The target is a response regulatory domain-containing protein from Ignavibacteria.

Target sequence: MKVLIADDNKNVRELIKKILLNAQMKVELLEAIDGEDAISIFQKKRPDLVLMDIVMTPIDGLVATRKIISMNPQAKIIIVSQYPEEEYKREAFACGAIEYFNKENLSAIPSIIKKYIQTQ

Starting minibinder sequence: SLVQKLREEIEKLRRLTKKYGEYAERQIAEGNFKKLEEGRRRFKREQDEIWGRIAKLIEEIFEARRRGKFSQ

Computed backbone of the complex, before any changes:
Amino acid sequence: MKVLIADDNKNVRELIKKILLNAQMKVELLEAIDGEDAISIFQKKRPDLVLMDIVMTPIDGLVATRKIISMNPQAKIIIVSQYPEEEYKREAFACGAIEYFNKENLSAIPSIIKKYIQTQ
Amino acid sequence: SLVQKLREEIEKLRRLTKKYGEYAERQIAEGNFKKLEEGRRRFKREQDEIWGRIAKLIEEIFEARRRGKFSQ
Repeated sequence: MKVLIADDNKNVRELIKKILLNAQMKVELLEAIDGEDAISIFQKKRPDLVLMDIVMTPIDGLVATRKIISMNPQAKIIIVSQYPEEEYKREAFACGAIEYFNKENLSAIPSIIKKYIQTQ
Repeated sequence: SLVQKLREEIEKLRRLTKKYGEYAERQIAEGNFKKLEEGRRRFKREQDEIWGRIAKLIEEIFEARRRGKFSQ
């Protein structure tokens, strides 16, 4: 099972990886540093789940989400954001994300992954 | 304790995010989009600093667990 972590902050990516390893989850972890990187990696590796940050440059996570979903309607993308603007949440679901998750609650990431993988 | 310090950093992040949200709403309502972008960059820098400290604390907690296992 493959999980893609797309976030421009190395510390956030490393933290998510440590949380998943500490939860003893057997997943292959992929990393992307921006939206374009996320699209490219998705096409090559076809992760089962994507944890996608919104604010990244040059291509943000909402643009990347819309692109990935348009090409792969079955893609499971969770937006993980620290930005509180309500419009981001509305846009995330409009782009096809299955969840909008607050970065403040990263400790719940193992439960969220299990929820969406086991709903198959 | 390391866990208590971690909780304190997470709380700082929550307060910073709330403060930024209130600031952003004001700048949007007033049409001050230059100030909004400046505030967004400042918020980004401040949150990245907190994430850095959080990551370091998590590493220290894992190291303490490993050291305890080997010392037994």

All structures and binding effects here are predictions rather than measurements, so they may be mistaken.

## Mutant 1: positions 10 and 48

The sequence containing I to F at position 10 and D to N at position 48 is predicted to bind about as tightly as the starting design, our first baseline. On the binder's first helix, F10 reaches target E104, whereas I10 has no lasting contact. On the second helix, N48 keeps the hydrogen bond that D48 makes to target N9 and adds a backbone hydrogen bond with target N11.

Contacts shift elsewhere too: binder Q47 gains a hydrogen bond to target Q82, while binder Y20 loses one to target E85. Gains and losses may cancel, and neither mutation is kept.

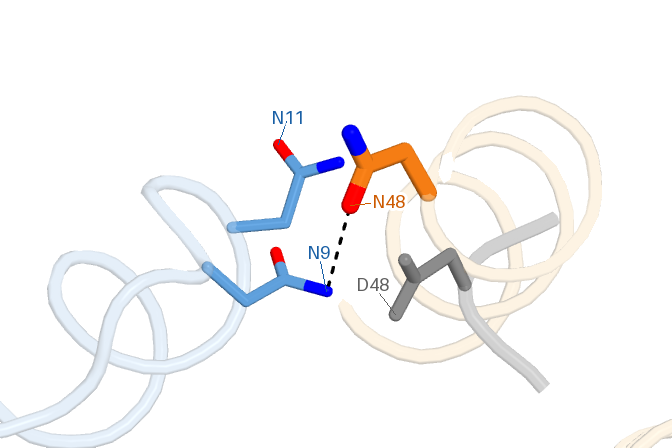
D to N at position 48, with the old side chain in gray, the new one in orange, and target N9 and N11 in blue. Throughout, dashed lines are the polar contacts of just the one model drawn; only those that persist from model to model count as bonds in the text.

## Mutant 2: positions 48 and 59

As far as predicted binding goes, D to L at position 48 with E to R at position 59 is detrimental. In the baseline, D48 hydrogen bonds to target N9 and E59 forms a salt bridge with target K18. The mutant cannot be placed reliably on the target, so any explanation is an inference: leucine's side chain cannot hydrogen bond, and arginine would bring a positive charge near a lysine. The baseline stays.

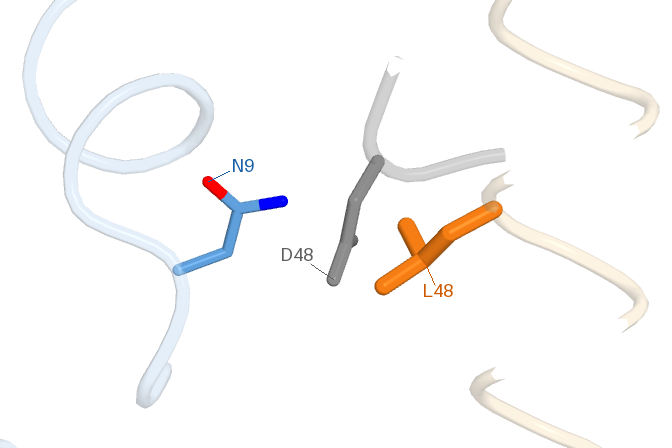
D to L at position 48, shown with target N9.

## Mutant 3: positions 48 and 55

Swapping in D to N at position 48 and A to L at position 55 is expected to make a far stronger binder. Position 48 keeps its hydrogen bond to target N9. Further along the second helix, the small A55 touches only target N11, while L55 also reaches E14 and L15 on the same target helix.

Leucine plausibly buries surface that alanine leaves uncovered. The unchanged outcome of mutant 1, which also has N48, fits that reading, though L55 is never tested alone. Both mutations enter the baseline.

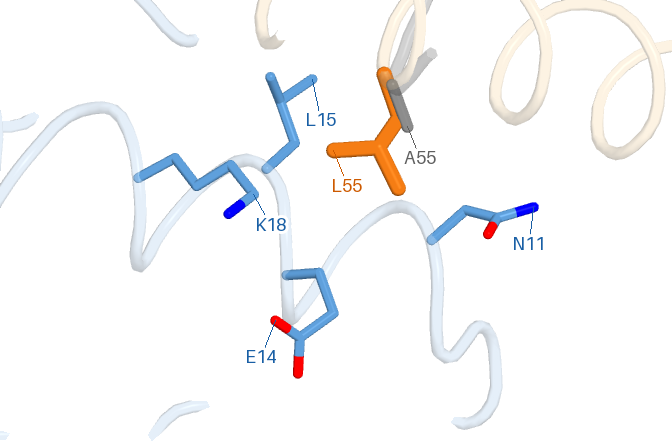
A to L at position 55, with target N11, E14, L15 and K18.

## Mutant 4: positions 14 and 44

Together, R to Q at position 14 and K to Q at position 44 render the binder far less potent in predicted binding. Q14 still rests against target E104 but lacks the salt bridge made by R14. Binder K44 pairs with target D8 and hydrogen bonds to the backbone of target V55, whereas Q44 finds no stable partner.

New hydrogen bonds elsewhere do not make up the difference. Positive charge facing these acidic residues probably matters, although the two losses cannot be separated. Both mutations are dropped.

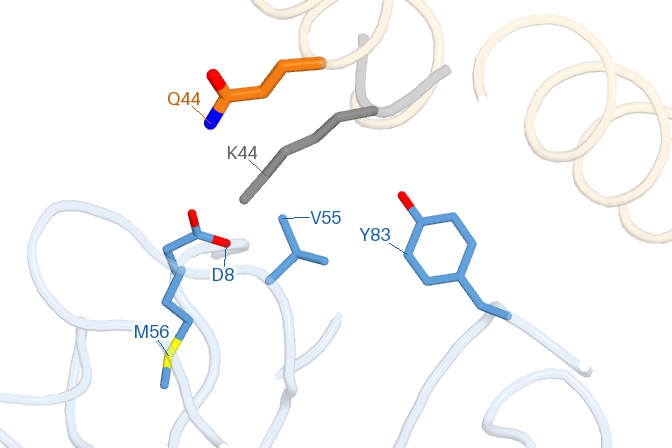
K to Q at position 44, with target D8, V55, M56 and Y83.

## Mutant 5: positions 24, 48 and 51

Placed in the baseline, A to H at position 24, N to S at position 48 and W to N at position 51 shift predicted binding very unfavorably. Before the change, A24 only grazes target E85, N48 hydrogen bonds to target N9, and W51 nestles among target V12, L15, K103 and L106.

The mutant has no convincing bound arrangement. Taking a large aromatic ring from a mostly hydrophobic patch is a likely cause, but the shorter serine or bulkier histidine could contribute. The baseline is unchanged.

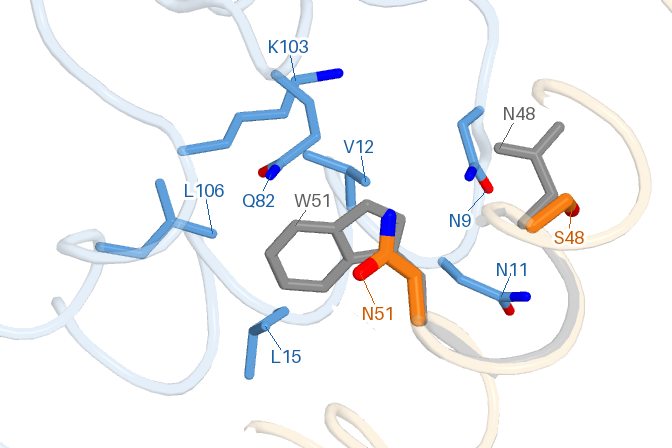
W to N at position 51 and N to S at position 48, laid onto the baseline's pose, with target residues including N9, V12, L15, K103 and L106.

## Mutant 6: positions 10 and 47

The sequence containing I to F at position 10 and Q to N at position 47 is predicted to bind more tightly. F10 again reaches target E104, which I10 does not. On the second helix, Q47 simply lies against target Q82, while the shorter N47 hydrogen bonds to it. Binder W51 also gains a hydrogen bond to Q82, and the first helix gives up its packing against target P84.

The shorter amide may suit the polar surface around Q82, though the gain belongs to the pair. Both mutations are carried forward.

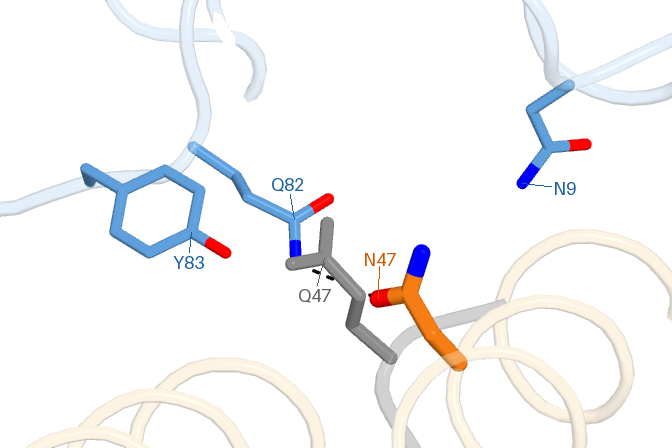
Q to N at position 47, with target N9, Q82 and Y83.

## Mutant 7: positions 10, 52 and 58

For predicted binding, combining F to Y at position 10, G to L at position 52 and I to T at position 58 is beneficial. Y10 keeps a ring against target E104, and T58 sits against target L15 as I58 does. The clearest change is at position 52, where glycine hardly reaches target N11 and leucine settles against it, while binder L55 lets go of N11.

Leucine may fill a gap, and it generally favors a helix more than glycine does, but its effect is not isolated. All three mutations join the baseline.

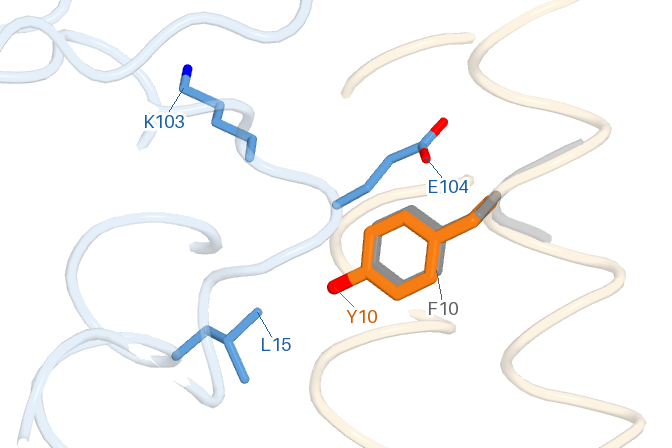
F to Y at position 10, with target L15, K103 and E104.

## Mutant 8: positions 10 and 28

Swapping in Y to F at position 10 and I to S at position 28 is expected to leave the binder about equally good. Either ring lies against target E104, suggesting that tyrosine's hydroxyl adds little. Position 28, on the first helix, stays clear of the target with either residue. Neither mutation is kept.

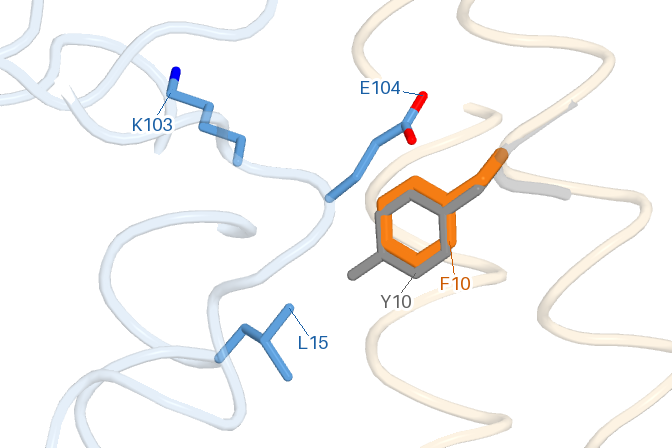
Y to F at position 10, with target L15, K103 and E104.

## Mutant 9: positions 11 and 67

E to K at position 11 and R to T at position 67 render the binder neither more nor less potent in predicted binding. These sites, one on each helix, have no lasting target contact before or after, which may be why their charges can change. Binder N48 gains a hydrogen bond to target N11 without evident benefit, and the baseline holds.

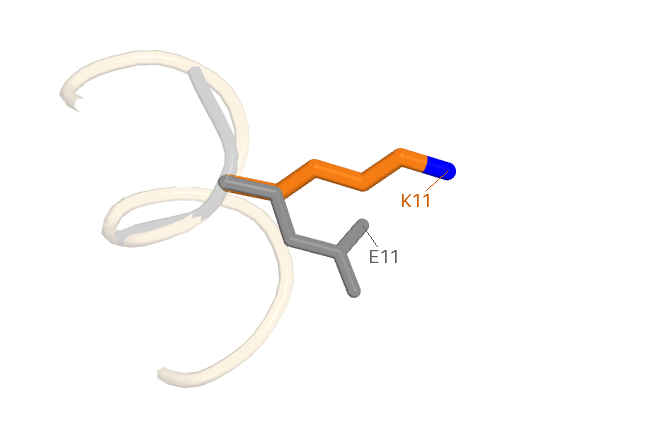
E to K at position 11, with no target residue close enough to draw.

## Mutant 10: positions 10 and 47

Introduced into the baseline, Y to I at position 10 and N to R at position 47 shift predicted binding sharply for the worse. They remove the ring against target E104 and the amide that hydrogen bonds to target Q82, and no dependable complex emerges.

Earlier baselines dock with I10, so suspicion falls more on the long, positive arginine, which may not fit beside Q82. Losing the ring could add to the damage. Both mutations are discarded.

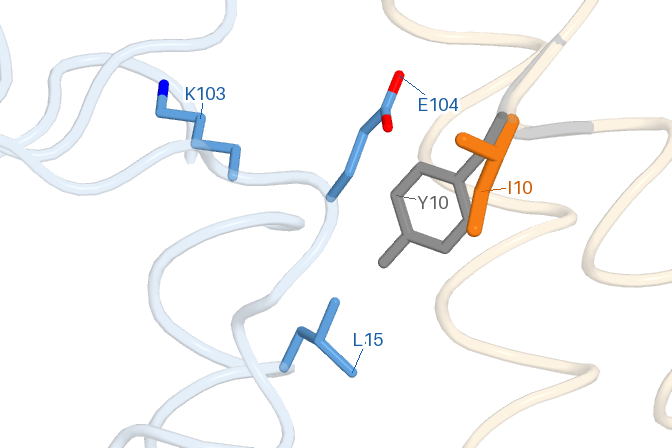
Y to I at position 10, laid onto the baseline's pose, with target L15, K103 and E104.

## Mutant 11: positions 11 and 71

The sequence containing E to K at position 11 and S to P at position 71 binds with essentially unchanged predicted tightness. Neither site engages the target in either design. Proline can disrupt a helix, but position 71 lies in a loop at the binder's end, where it is probably easy to accommodate. The baseline remains.

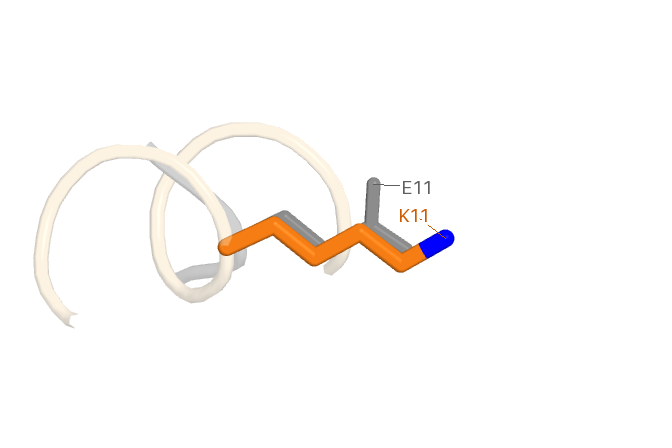
E to K at position 11, with no target residue near enough to show.

## Mutant 12: positions 10 and 70

As far as computed binding goes, Y to F at position 10 with F to L at position 70 is neutral. F10 preserves the contact with target E104. Position 70, at the end of the second helix, makes no regular contact as either residue, so its ring appears dispensable. Neither change is adopted.

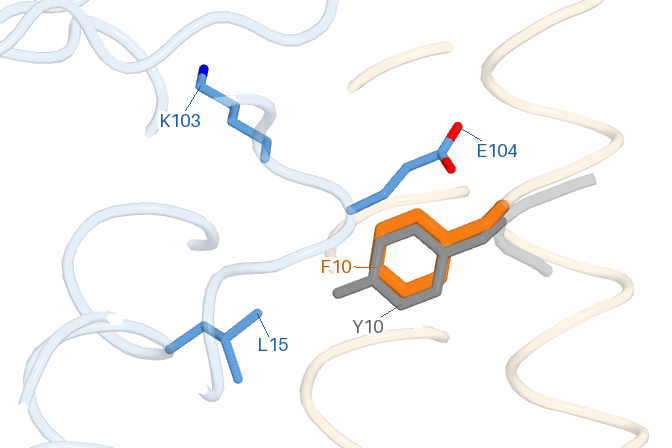
Y to F at position 10, shown with target L15, K103 and E104.

## Mutant 13: positions 27 and 47

Swapping in Q to M at position 27 and N to D at position 47 is predicted to give a binder of about equal strength. Position 27, on the first helix, remains off the interface. D47 keeps the hydrogen bond to target Q82 and adds one to target N9, while binder K44 regains a salt bridge to target D8 that the baseline now lacks.

These extra contacts bring no clear gain, for reasons the structure does not reveal. The baseline keeps Q27 and N47.

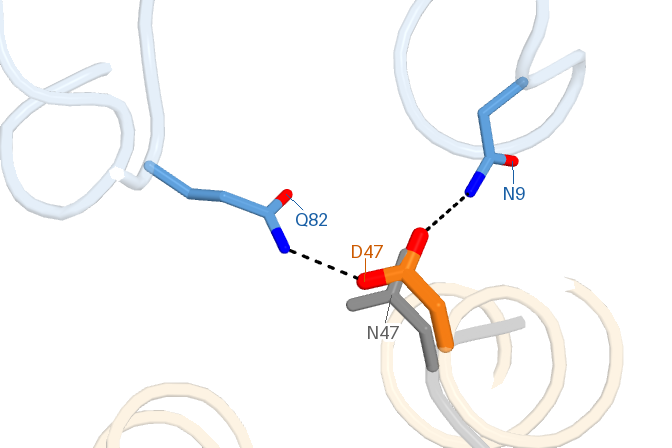
N to D at position 47, with target N9 and Q82.

## Mutant 14: positions 10, 25 and 71

Y to F at position 10, E to K at position 25 and S to P at position 71 render the binder no more or less potent in modelled binding. The ring at position 10 still meets target E104, and the other sites stay out of contact. Binder W51 additionally touches target N9, apparently to little effect. The baseline stands.

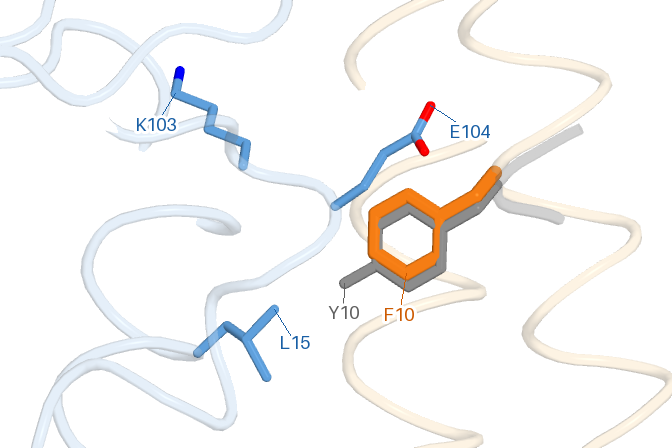
Y to F at position 10, alongside target L15, K103 and E104.

## Mutant 15: positions 10, 65 and 71

Placed in the baseline, Y to F at position 10, R to Q at position 65 and S to P at position 71 leave predicted binding about where it is. F10 retains the contact with target E104, and P71 has no partner. On the second helix, Q65 just brushes target N22 where R65 has no stable contact, probably too lightly to matter. None is carried forward.

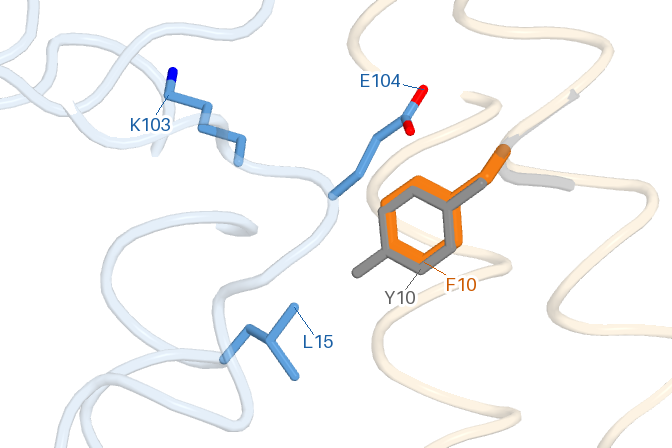
Y to F at position 10, with target L15, K103 and E104 in view.

## Mutant 16: positions 5, 10 and 56

The sequence containing K to R at position 5, Y to F at position 10 and K to E at position 56 is predicted to bind about as tightly as the baseline. Positions 5 and 56, on different helices, do not engage the target before or after, which may explain why even a charge reversal is tolerated. F10 again meets target E104, and binder W51 picks up target N9. The baseline is retained.

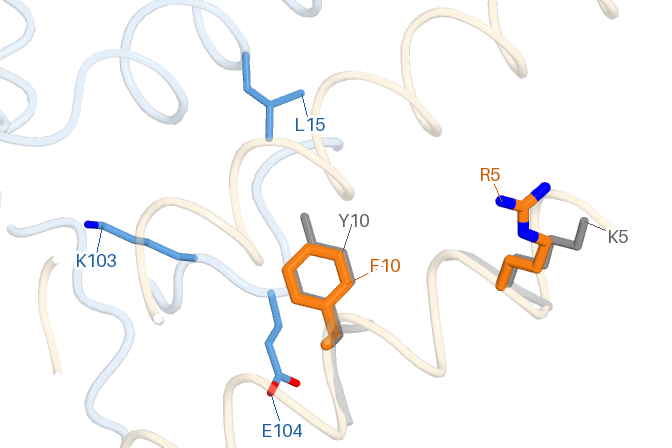
Y to F at position 10 and K to R at position 5, with target L15, K103 and E104.

## What the predictions favor

The best design overall is mutant 7, predicted to bind far better than the start. It carries Y10, N47, N48, L52, L55 and T58, accumulated through mutants 3, 6 and 7.

Final sequence: SLVQKLREEYEKLRRLTKKYGEYAERQIAEGNFKKLEEGRRRFKRENNEIWLRILKLTEEIFEARRRGKFSQ

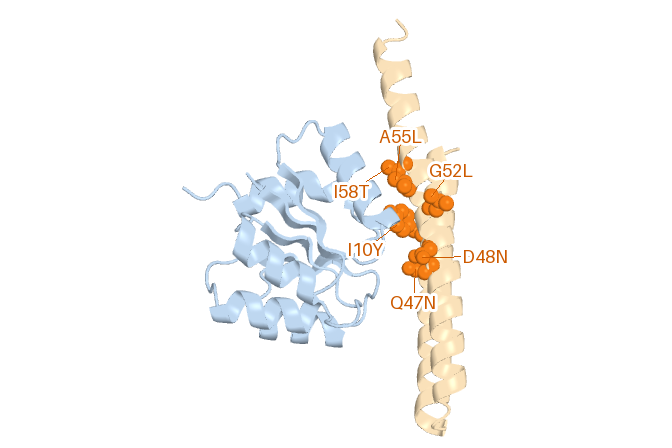
The whole final complex, with the target in pale blue, the binder in pale orange and side chains that differ from the start as orange spheres.

The predictions favor large hydrophobic side chains along the binder's second helix: W51 among target V12, L15, K103 and L106, leucines at 52 and 55 along target N11, E14 and L15, and F62 against target K18, I19 and N22. The smaller T58 suffices beside target L15.

Nearby, they favor short polar side chains, with N or D at position 47 for target Q82 and N48 for target N9 and N11. On the first helix, L13 and T17 also meet Q82, and either Y or F serves at position 10. Binder R14 and E59 supply complementary charges for target E104 and K18.

The changes to avoid, each seen only in combination, are a small polar residue at 51, arginine at 47, leucine or serine at 48, a positive charge at 59, and neutralizing positions 14 and 44.